# Side-chain swaps in a minibinder against a fumarylacetoacetase-like protein

The target is a bacterial fumarylacetoacetase-like C-terminal domain-containing protein.

Target sequence: MKCICIGRNYGEHARELGNAAPDEPIFFLKPFTAIAHPGRPLKLPTHLGTIHHELELVCVLDAYAKDIPATMAAGMISAYTLGLDLTARDIQNDLKARGLPWEKAKAFDDSAVIGDVHLPMTSATDLQGFRIELLRNGTLVQRGRTRDMIFPVPELIAHVSRFITIEPGDLLFTGTPAGVGPIAAGDTLEGLLDGKRMLRLSVE

Starting binder: GKERRVRQLLEGLENRQELFVKRIERLLRDREDPNPDGDPDYVPPSLEEIARLIERHARQVAEDLDFIARVARSR

This is the structural model for those sequences.
Amino acid sequence: MKCICIGRNYGEHARELGNAAPDEPIFFLKPFTAIAHPGRPLKLPTHLGTIHHELELVCVLDAYAKDIPATMAAGMISAYTLGLDLTARDIQNDLKARGLPWEKAKAFDDSAVIGDVHLPMTSATDLQGFRIELLRNGTLVQRGRTRDMIFPVPELIAHVSRFITIEPGDLLFTGTPAGVGPIAAGDTLEGLLDGKRMLRLSVE
Amino acid sequence: GKERRVRQLLEGLENRQELFVKRIERLLRDREDPNPDGDPDYVPPSLEEIARLIERHARQVAEDLDFIARVARSR
């Protein structure tokens, strides 16, 4: 079981600057130990500096796959929810500037928050048809529309399967829209999918 | 059997095409009547960005069809 996390999958920044979309998906992994324990308040690490939220549509994968085409990928998804790809932003910026791997900034304990409400995937489900929103202490801080993804979910799965084996229980974090920002002790975060609360997190 | 696998793959491709058309229609609507959510910072994709999405989708469909043809021929 692992978290497969997609980077730069929303084109708001590229559109504003006139840049072309990435030619292929960018991904990294969070290990099983990064998954936050459900039902417990999140303790922020004291030595990683500022932690940012990154709201993402999360797909639960329920089959083995390697080298599969996109047409097979939708059948691998059993459920979807929202999650937070928590990021130590200052560390990430330093690692980027030095050309170093990002695990210290992305893969720390409790850095993958998974929503407590999962909805079943059905033949009628359109994963590119959702509005996702994050509230911090009741205030909207991120909003995105999954139709704005550069790569739709089946293409993400197909691409990843060319490089690593996908296994039952793997979680796909599909990228974050604009509006990333800090979280702090005392915060309450709520993730909404088309207005339905999928995620609730208390930060200690 | 092989026929069932080919049929299932074709059904998957058909569904992806339907969802893709719906997605493009929504993006075009965003350009015509932007910001139904009241988000002043939202900028819908340009027509150039939409064209690139269409081009990428065409390449993915070609890959899917090639795979389906290989399944039909052997395994």
């Amino acid at each position: 079981m692992k978290c497969i996390c997609i980077g730069r999958n929303y084109g708001e920044h590229a559109r504003e600057l006139g840049n072309a979309a990435p030619d292929e998906p960018i991904f990294f992994l969070k290990p099983f130990t990064a998954i936050a324990h459900p039902g417990r308040p999140l303790k922020l690490p004291t030595h990683l500096g500022t932690i940012h939220h990154e709201l993402e549509l999360v797909c639960v994968l329920d089959a083995y796959a390697k080298d599969i085409p996109a047409t097979m990928a939708a059948g691998m998804i059993s459920a979807y929810t929202l999650g937070l790809d928590l990021t130590a932003r200052d560390i990430q910026n330093d690692l980027k500037a030095r050309g170093l791997p990002w695990e210290k900034a992305k893969a720390f304990d409790d850095s993958a928050v998974i929503g407590d409400v999962h909805l079943p995937m059905t033949s009628a489900t359109d994963l590119q048809g959702f509005r996702i929103e994050l509230l911090r202490n009741g205030t909207l801080v991120q909003r995105g529309r999954t139709r704005d993804m550069i790569f739709p979910v089946p293409e993400l799965i197909a691409h990843v399967s060319r490089f690593i084996t996908i296994e039952p229980g793997d979680l796909l974090f599909t990228g974050t829209p604009a509006g990333v920002g800090p979280i702090a002790a005392g915060d309450t975060l709520e993730g909404l999918l088309d207005g339905k609360r999928m995620l609730r997190l208390s930060v200690e | 059997g092989k026929e069932r696998r080919v049929r299932q793959l074709l059904e998957g491709l058909e569904n992806r095409q339907e969802l893709f058309v719906k997605r493009i229609e929504r993006l075009l609507r965003d350009r015509e009547d932007p910001n139904p959510d009241g988000d002043p910072d939202y900028v819908p994709p340009s027509l150039e960005e939409i064209a690139r999405l269409i081009e990428r989708h065409a390449r993915q469909v070609a890959e899917d069809l090639d795979f389906i043809a290989r399944v039909a021929r052997s395994r």

All structures and binding effects here are model predictions, and experiments could show something different.

## R23I

R23I is predicted to weaken binding sharply relative to the template, the best design so far and the basis for each swap. In the binder's first helix, R23 lies against target Q128 and R147 and hydrogen-bonds to the backbone of target R147 and M149. The variant has no reliable placement, probably because isoleucine is shorter and its side chain cannot donate hydrogen bonds.

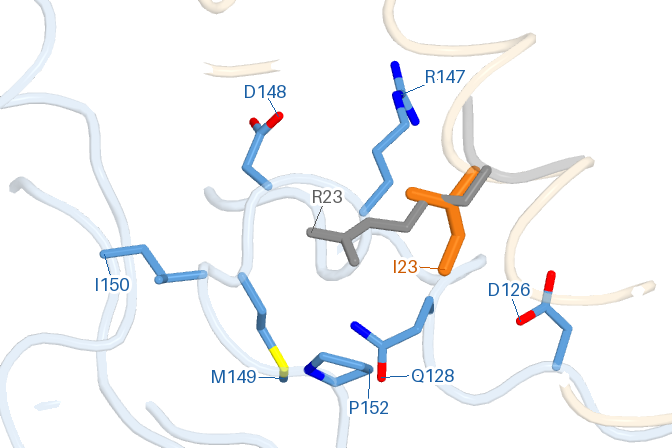
R23I overlaid on the template's pose near target Q128, R147 and M149, with the old side chain gray, the new one orange and target residues blue. In every panel, a dashed line is a polar contact in that particular model; the discussion ignores those that don't recur across predictions.

## P44W

The predicted outcome for P44W, compared with the template, is a large loss. P44 sits in the loop between the binder's helices and has no lasting contact with the target, so contacts do not explain why the docking becomes uncertain. Proline's rigid backbone may help hold the loop in shape.

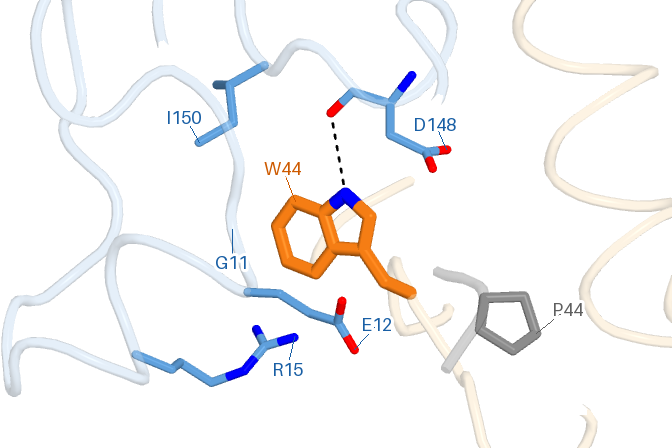
P44W with target E12, R15 and D148.

## Q60H + D64Q

Against the target, Q60H + D64Q is predicted to perform far worse than the template. In the binder's second helix, Q60 rests against target E155, while D64 touches target T71 and hydrogen-bonds to the backbone of A70 and T71. The pair leaves the binding mode unresolved. A longer, neutral glutamine may suit that backbone less well than aspartate, although the histidine could also be responsible.

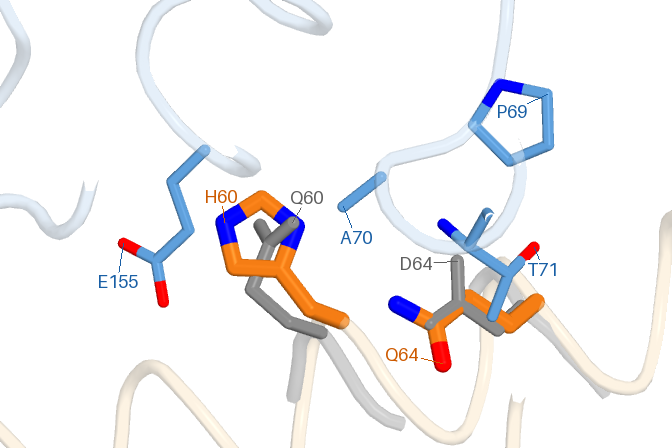
Q60H and D64Q with target A70, T71 and E155.

## Y42K + E49D

The modeled complex suggests that Y42K + E49D greatly loosens binding. In the template, loop residue Y42 lies across target R145 and D148 and hydrogen-bonds to the latter, and second-helix E49 forms a salt bridge with target R15. No dependable arrangement emerges for this design. Lysine removes the ring and brings positive charge near target arginines, while aspartate shortens the acid's reach; either could contribute.

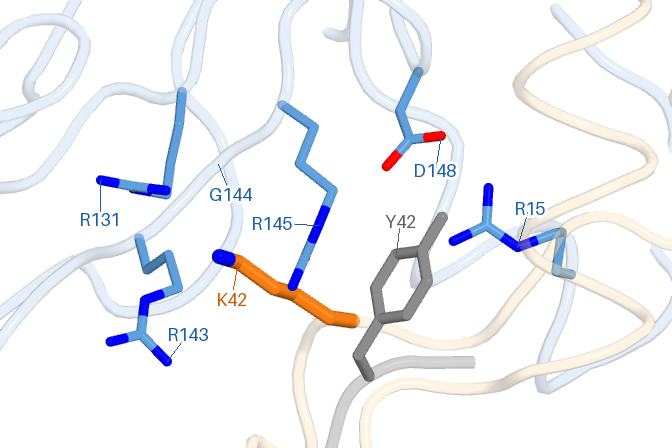
Y42K overlaid on the template's pose near target R145 and D148.

## P44E + F67Y

Predicted binding strength for P44E + F67Y is far lower than for the template, and the binder's position becomes uncertain. F67, in the second helix, makes nonpolar contact with target P69 and M72, and tyrosine adds a hydroxyl to that ring. The effects cannot be separated here, but a second setback on replacing binder P44 fits a structural role for the proline.

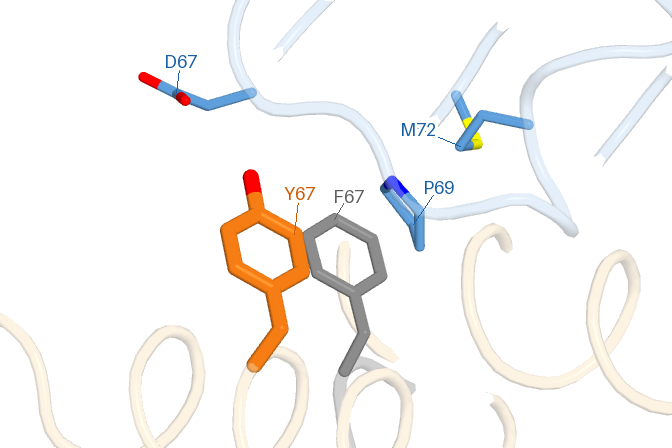
F67Y with target D67, P69 and M72.

## R16K + R52E

The computed binding verdict for R16K + R52E is much worse. First-helix R16 touches target A70 and pairs with target E155, whereas second-helix R52 has no persistent partner on the target. Although lysine preserves the charge at position 16, the complex cannot be modeled with confidence. Lysine's different shape or the charge reversal at 52 could be the cause.

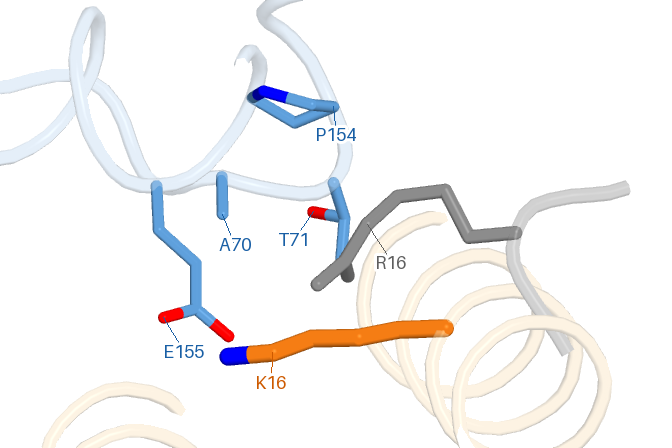
R16K with target A70, P154 and E155.

## P45E

P45E is expected to weaken binding severely. Loop residue P45 only grazes target D148, and with glutamate the binder finds no convincing placement. Repulsion between neighboring acids is a plausible reason. The starting binder remains the template.

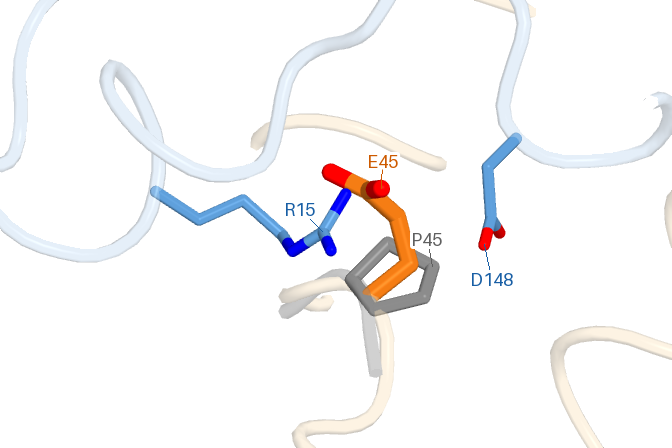
P45E overlaid on the template's pose near target R15 and D148.

## R16N + P45L

The predicted outcome for R16N + P45L is a gain. Binder N16 gives up arginine's salt bridge to target E155 and hydrogen-bonds to the backbone of target A70 instead. Binder L45 makes fuller contact with target D148 than proline does, without bringing negative charge. Elsewhere, binder R56 loses its hydrogen bond to the backbone of target P22. Neither swap can be credited alone, and both enter the template.

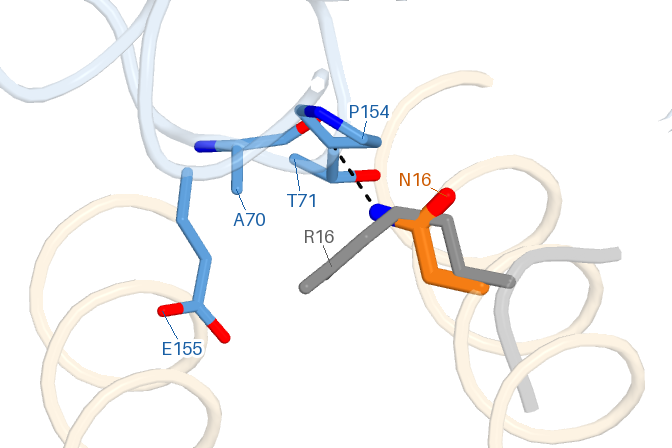
R16N with target A70, P154 and E155.

## N15R

Against the target, N15R is predicted to perform better than the template. In the binder's first helix, N15 has no stable target contact, while the longer arginine reaches the backbone of target S123 and hydrogen-bonds to it, a likely source of the gain. Binder N16 also comes to touch target P154, and binder D64 settles against target A70, although binder D37 loses its salt bridge to target R131. N15R is carried forward.

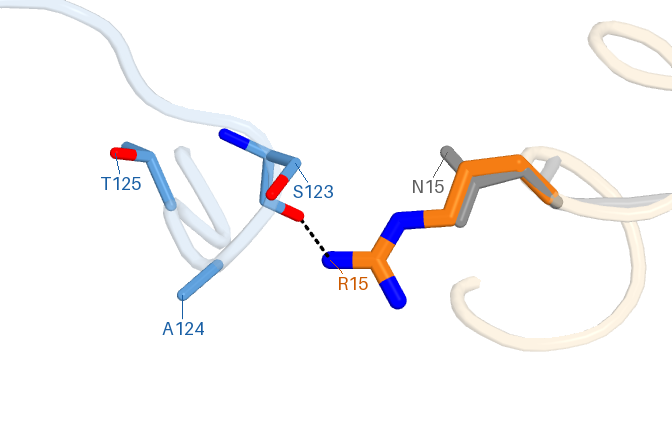
N15R with target S123, A124 and T125.

## F67Y

The modeled complex suggests that F67Y alone leaves binding about unchanged. Either ring rests against target P69, and the hydroxyl finds no partner. This points toward P44E as the problem in the earlier pair, though the template has since changed. F67 stays.

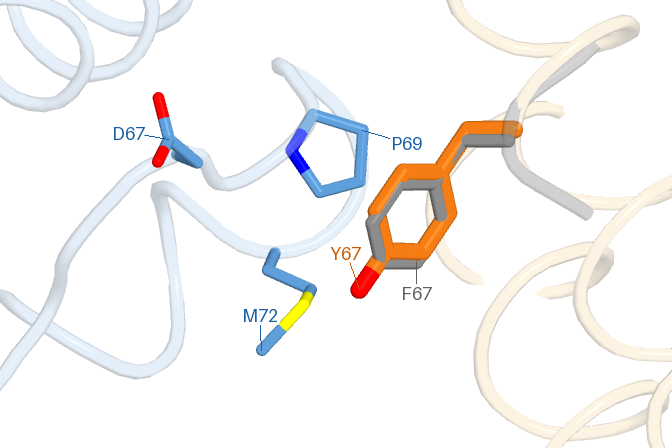
F67Y with target P69 and M72.

## Y42E + E49K

Predicted binding strength for Y42E + E49K is far below the template's, with no trustworthy docking. Glutamate removes the ring that meets target R145 and D148 and puts an acid near D148. Lysine replaces the acidic partner of target R15 with a positive charge. Repulsion at either site, or loss of the ring, could account for the result.

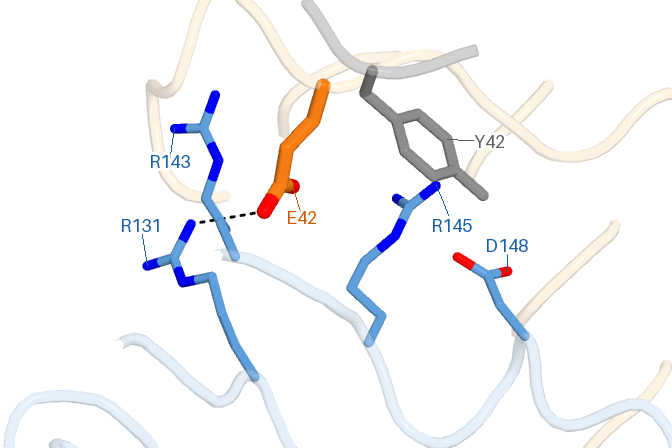
Y42E with target R143, R145 and D148.

## L19V + D39H

The computed binding verdict for L19V + D39H is worse. First-helix L19 contacts target D126, while the shorter valine touches target Q128 instead. In the binder's loop, H39 still lies against target R143 but lacks aspartate's salt bridge to it. Binder R15 gains a hydrogen bond to the backbone of target T125, and binder D64 loses its close fit against target A70. The lost charge pair is a plausible cause, but valine may share the blame.

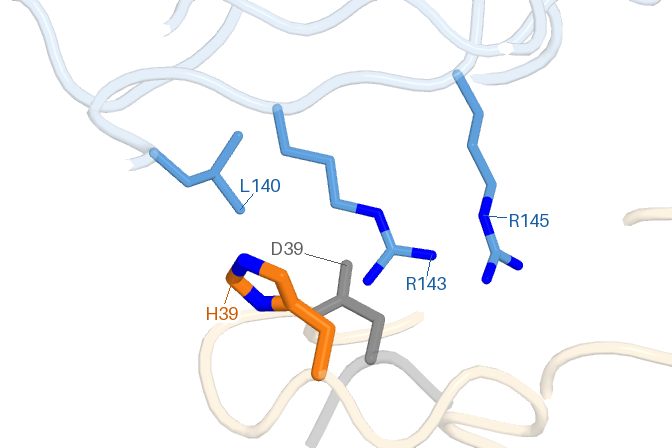
D39H with target L140, R143 and R145.

## Y42D

Y42D is predicted to weaken binding greatly. Aspartate keeps no consistent target contact, losing both the ring's fit against target R145 and D148 and the hydrogen bond to D148. This single swap isolates the importance of the tyrosine, and suggests that its removal also hurts the earlier lysine and glutamate designs.

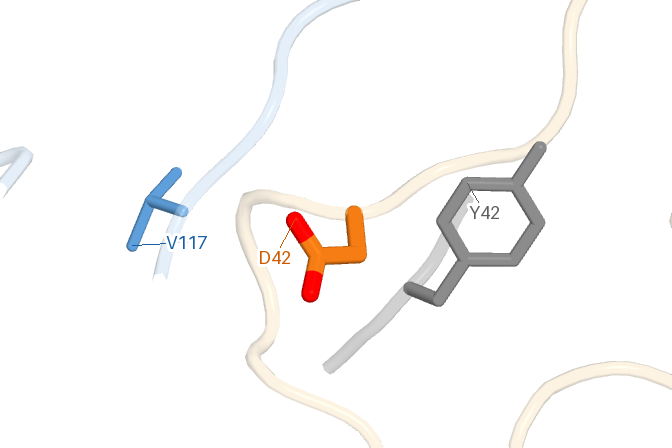
Y42D near target V117, with the template laid onto the variant's pose.

## E49Q

The predicted outcome for E49Q is a wash, and the template keeps E49. Neutral glutamine only brushes target R15, where glutamate forms a salt bridge. Binder D37 regains its salt bridge to target R131, which may offset the loss.

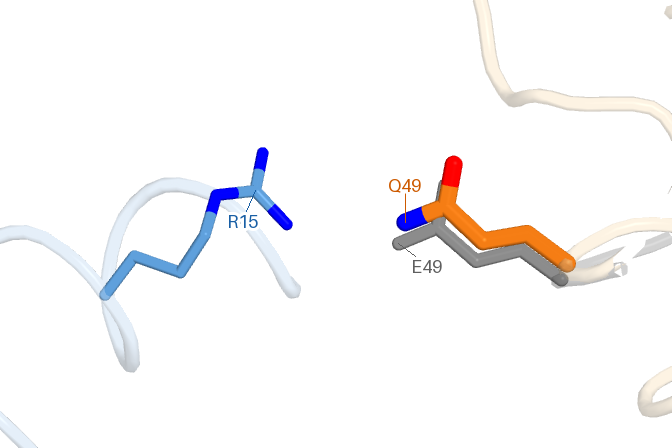
E49Q with target R15.

## R15T + D64N

Against the target, R15T + D64N is predicted to fare far worse than the template, and its placement is unreliable. Threonine is probably too short to reach target S123 as binder R15 does. Asparagine keeps the size of binder D64 but removes the charge that may strengthen its hydrogen bond to the backbone of target A70. The design does not show which matters more.

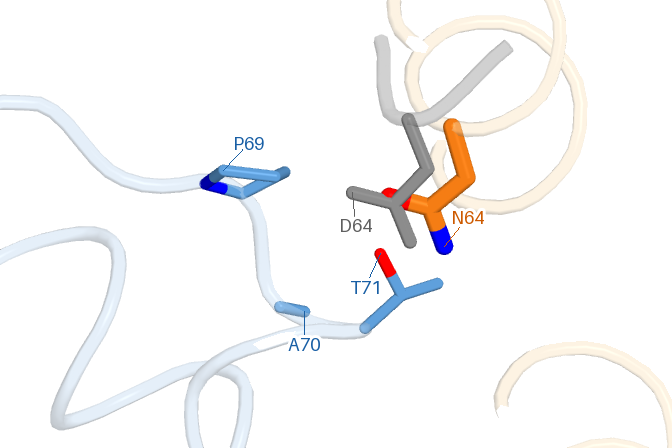
D64N with target P69, A70 and T71.

## N16F + L45R

The modeled complex suggests that N16F + L45R tightens binding. Binder F16 trades asparagine's hydrogen bond for contact with both target A70 and P154, nonpolar residues that suit a ring. Binder L45 only skims target D148 in the template, whereas R45 lies against it and forms salt bridges with target E12 and D148, despite the like charge of target R15 nearby. That fits the earlier setback with glutamate here.

Elsewhere, binder D37 pairs with target R147, binder D39 pairs with target R131, and binder D64 meets target P69. The swaps are not tested separately, and both join the template.

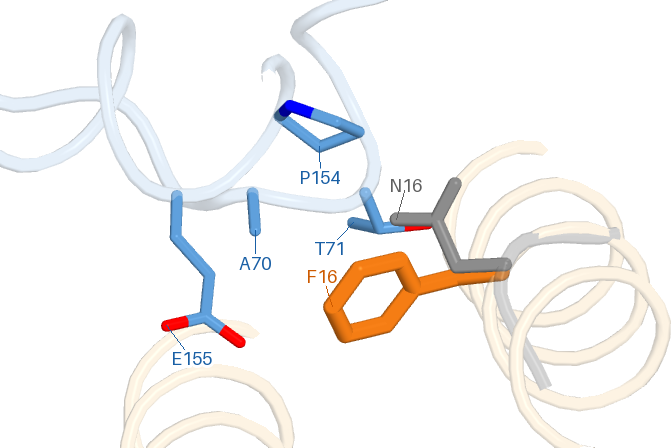
N16F with target A70, P154 and E155.

## E49Q + F67Y

Predicted binding strength for E49Q + F67Y is far lower than for the template, although each swap alone is about neutral in the previous one. Binder Q49 again makes only glancing contact with target R15, while Y67 keeps phenylalanine's contacts with target P69 and M72. Binder D39 loses its salt bridge to target R131, and binder R56 loses its hydrogen bond to target P22, a bond the template has regained. Binder R26 also moves away from the like charge of target R147.

These shifts do not fully explain so large a drop. One possibility is that E49 now helps balance the positive charges of binder R45 and target R15. The template is retained.

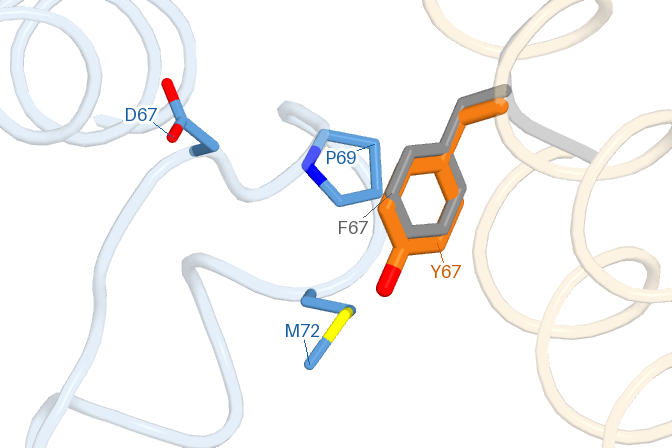
F67Y with target D67, P69 and M72.

## What the predictions favor

The best design carries N15R + R16F + P45R relative to the start. It has a confidently modeled interface and is predicted to bind far better than the starting binder.

Final binder: GKERRVRQLLEGLERFQELFVKRIERLLRDREDPNPDGDPDYVPRSLEEIARLIERHARQVAEDLDFIARVARSR

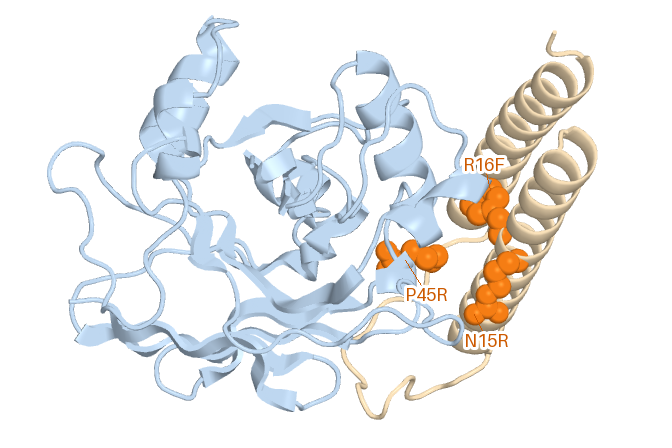
The whole final complex, with the target pale blue, the binder pale orange and the side chains that differ from the start as orange spheres.

In the binder's first helix, the predictions favor long hydrogen-bond donors that reach the target backbone: R23 for target R147 and M149, and R15 for target S123. Both are supported by single swaps. Position 16 accommodates a ring against target A70 and P154 and does not appear to need its original salt bridge.

In the binder's loop, they favor tyrosine at 42, against target R145 and D148, and proline at 44, probably for shape. The charges here complement the target: binder D37 and D39 face the arginines R131, R143, R145 and R147, while binder R45 faces the acids E12 and D148. In the second helix, they favor keeping D64 at the backbone of target A70 and T71, F67 against target P69 and M72, and E49 opposite target R15. The evidence at binder positions 16, 39 and 64, and for arginine at 45, comes from paired swaps, and D37 is never varied.

The predictions argue against a short nonpolar residue at binder position 23, a charged replacement for Y42, removal of P44 and an acid at 45. They also caution against combining swaps simply because each looks harmless alone in an earlier template.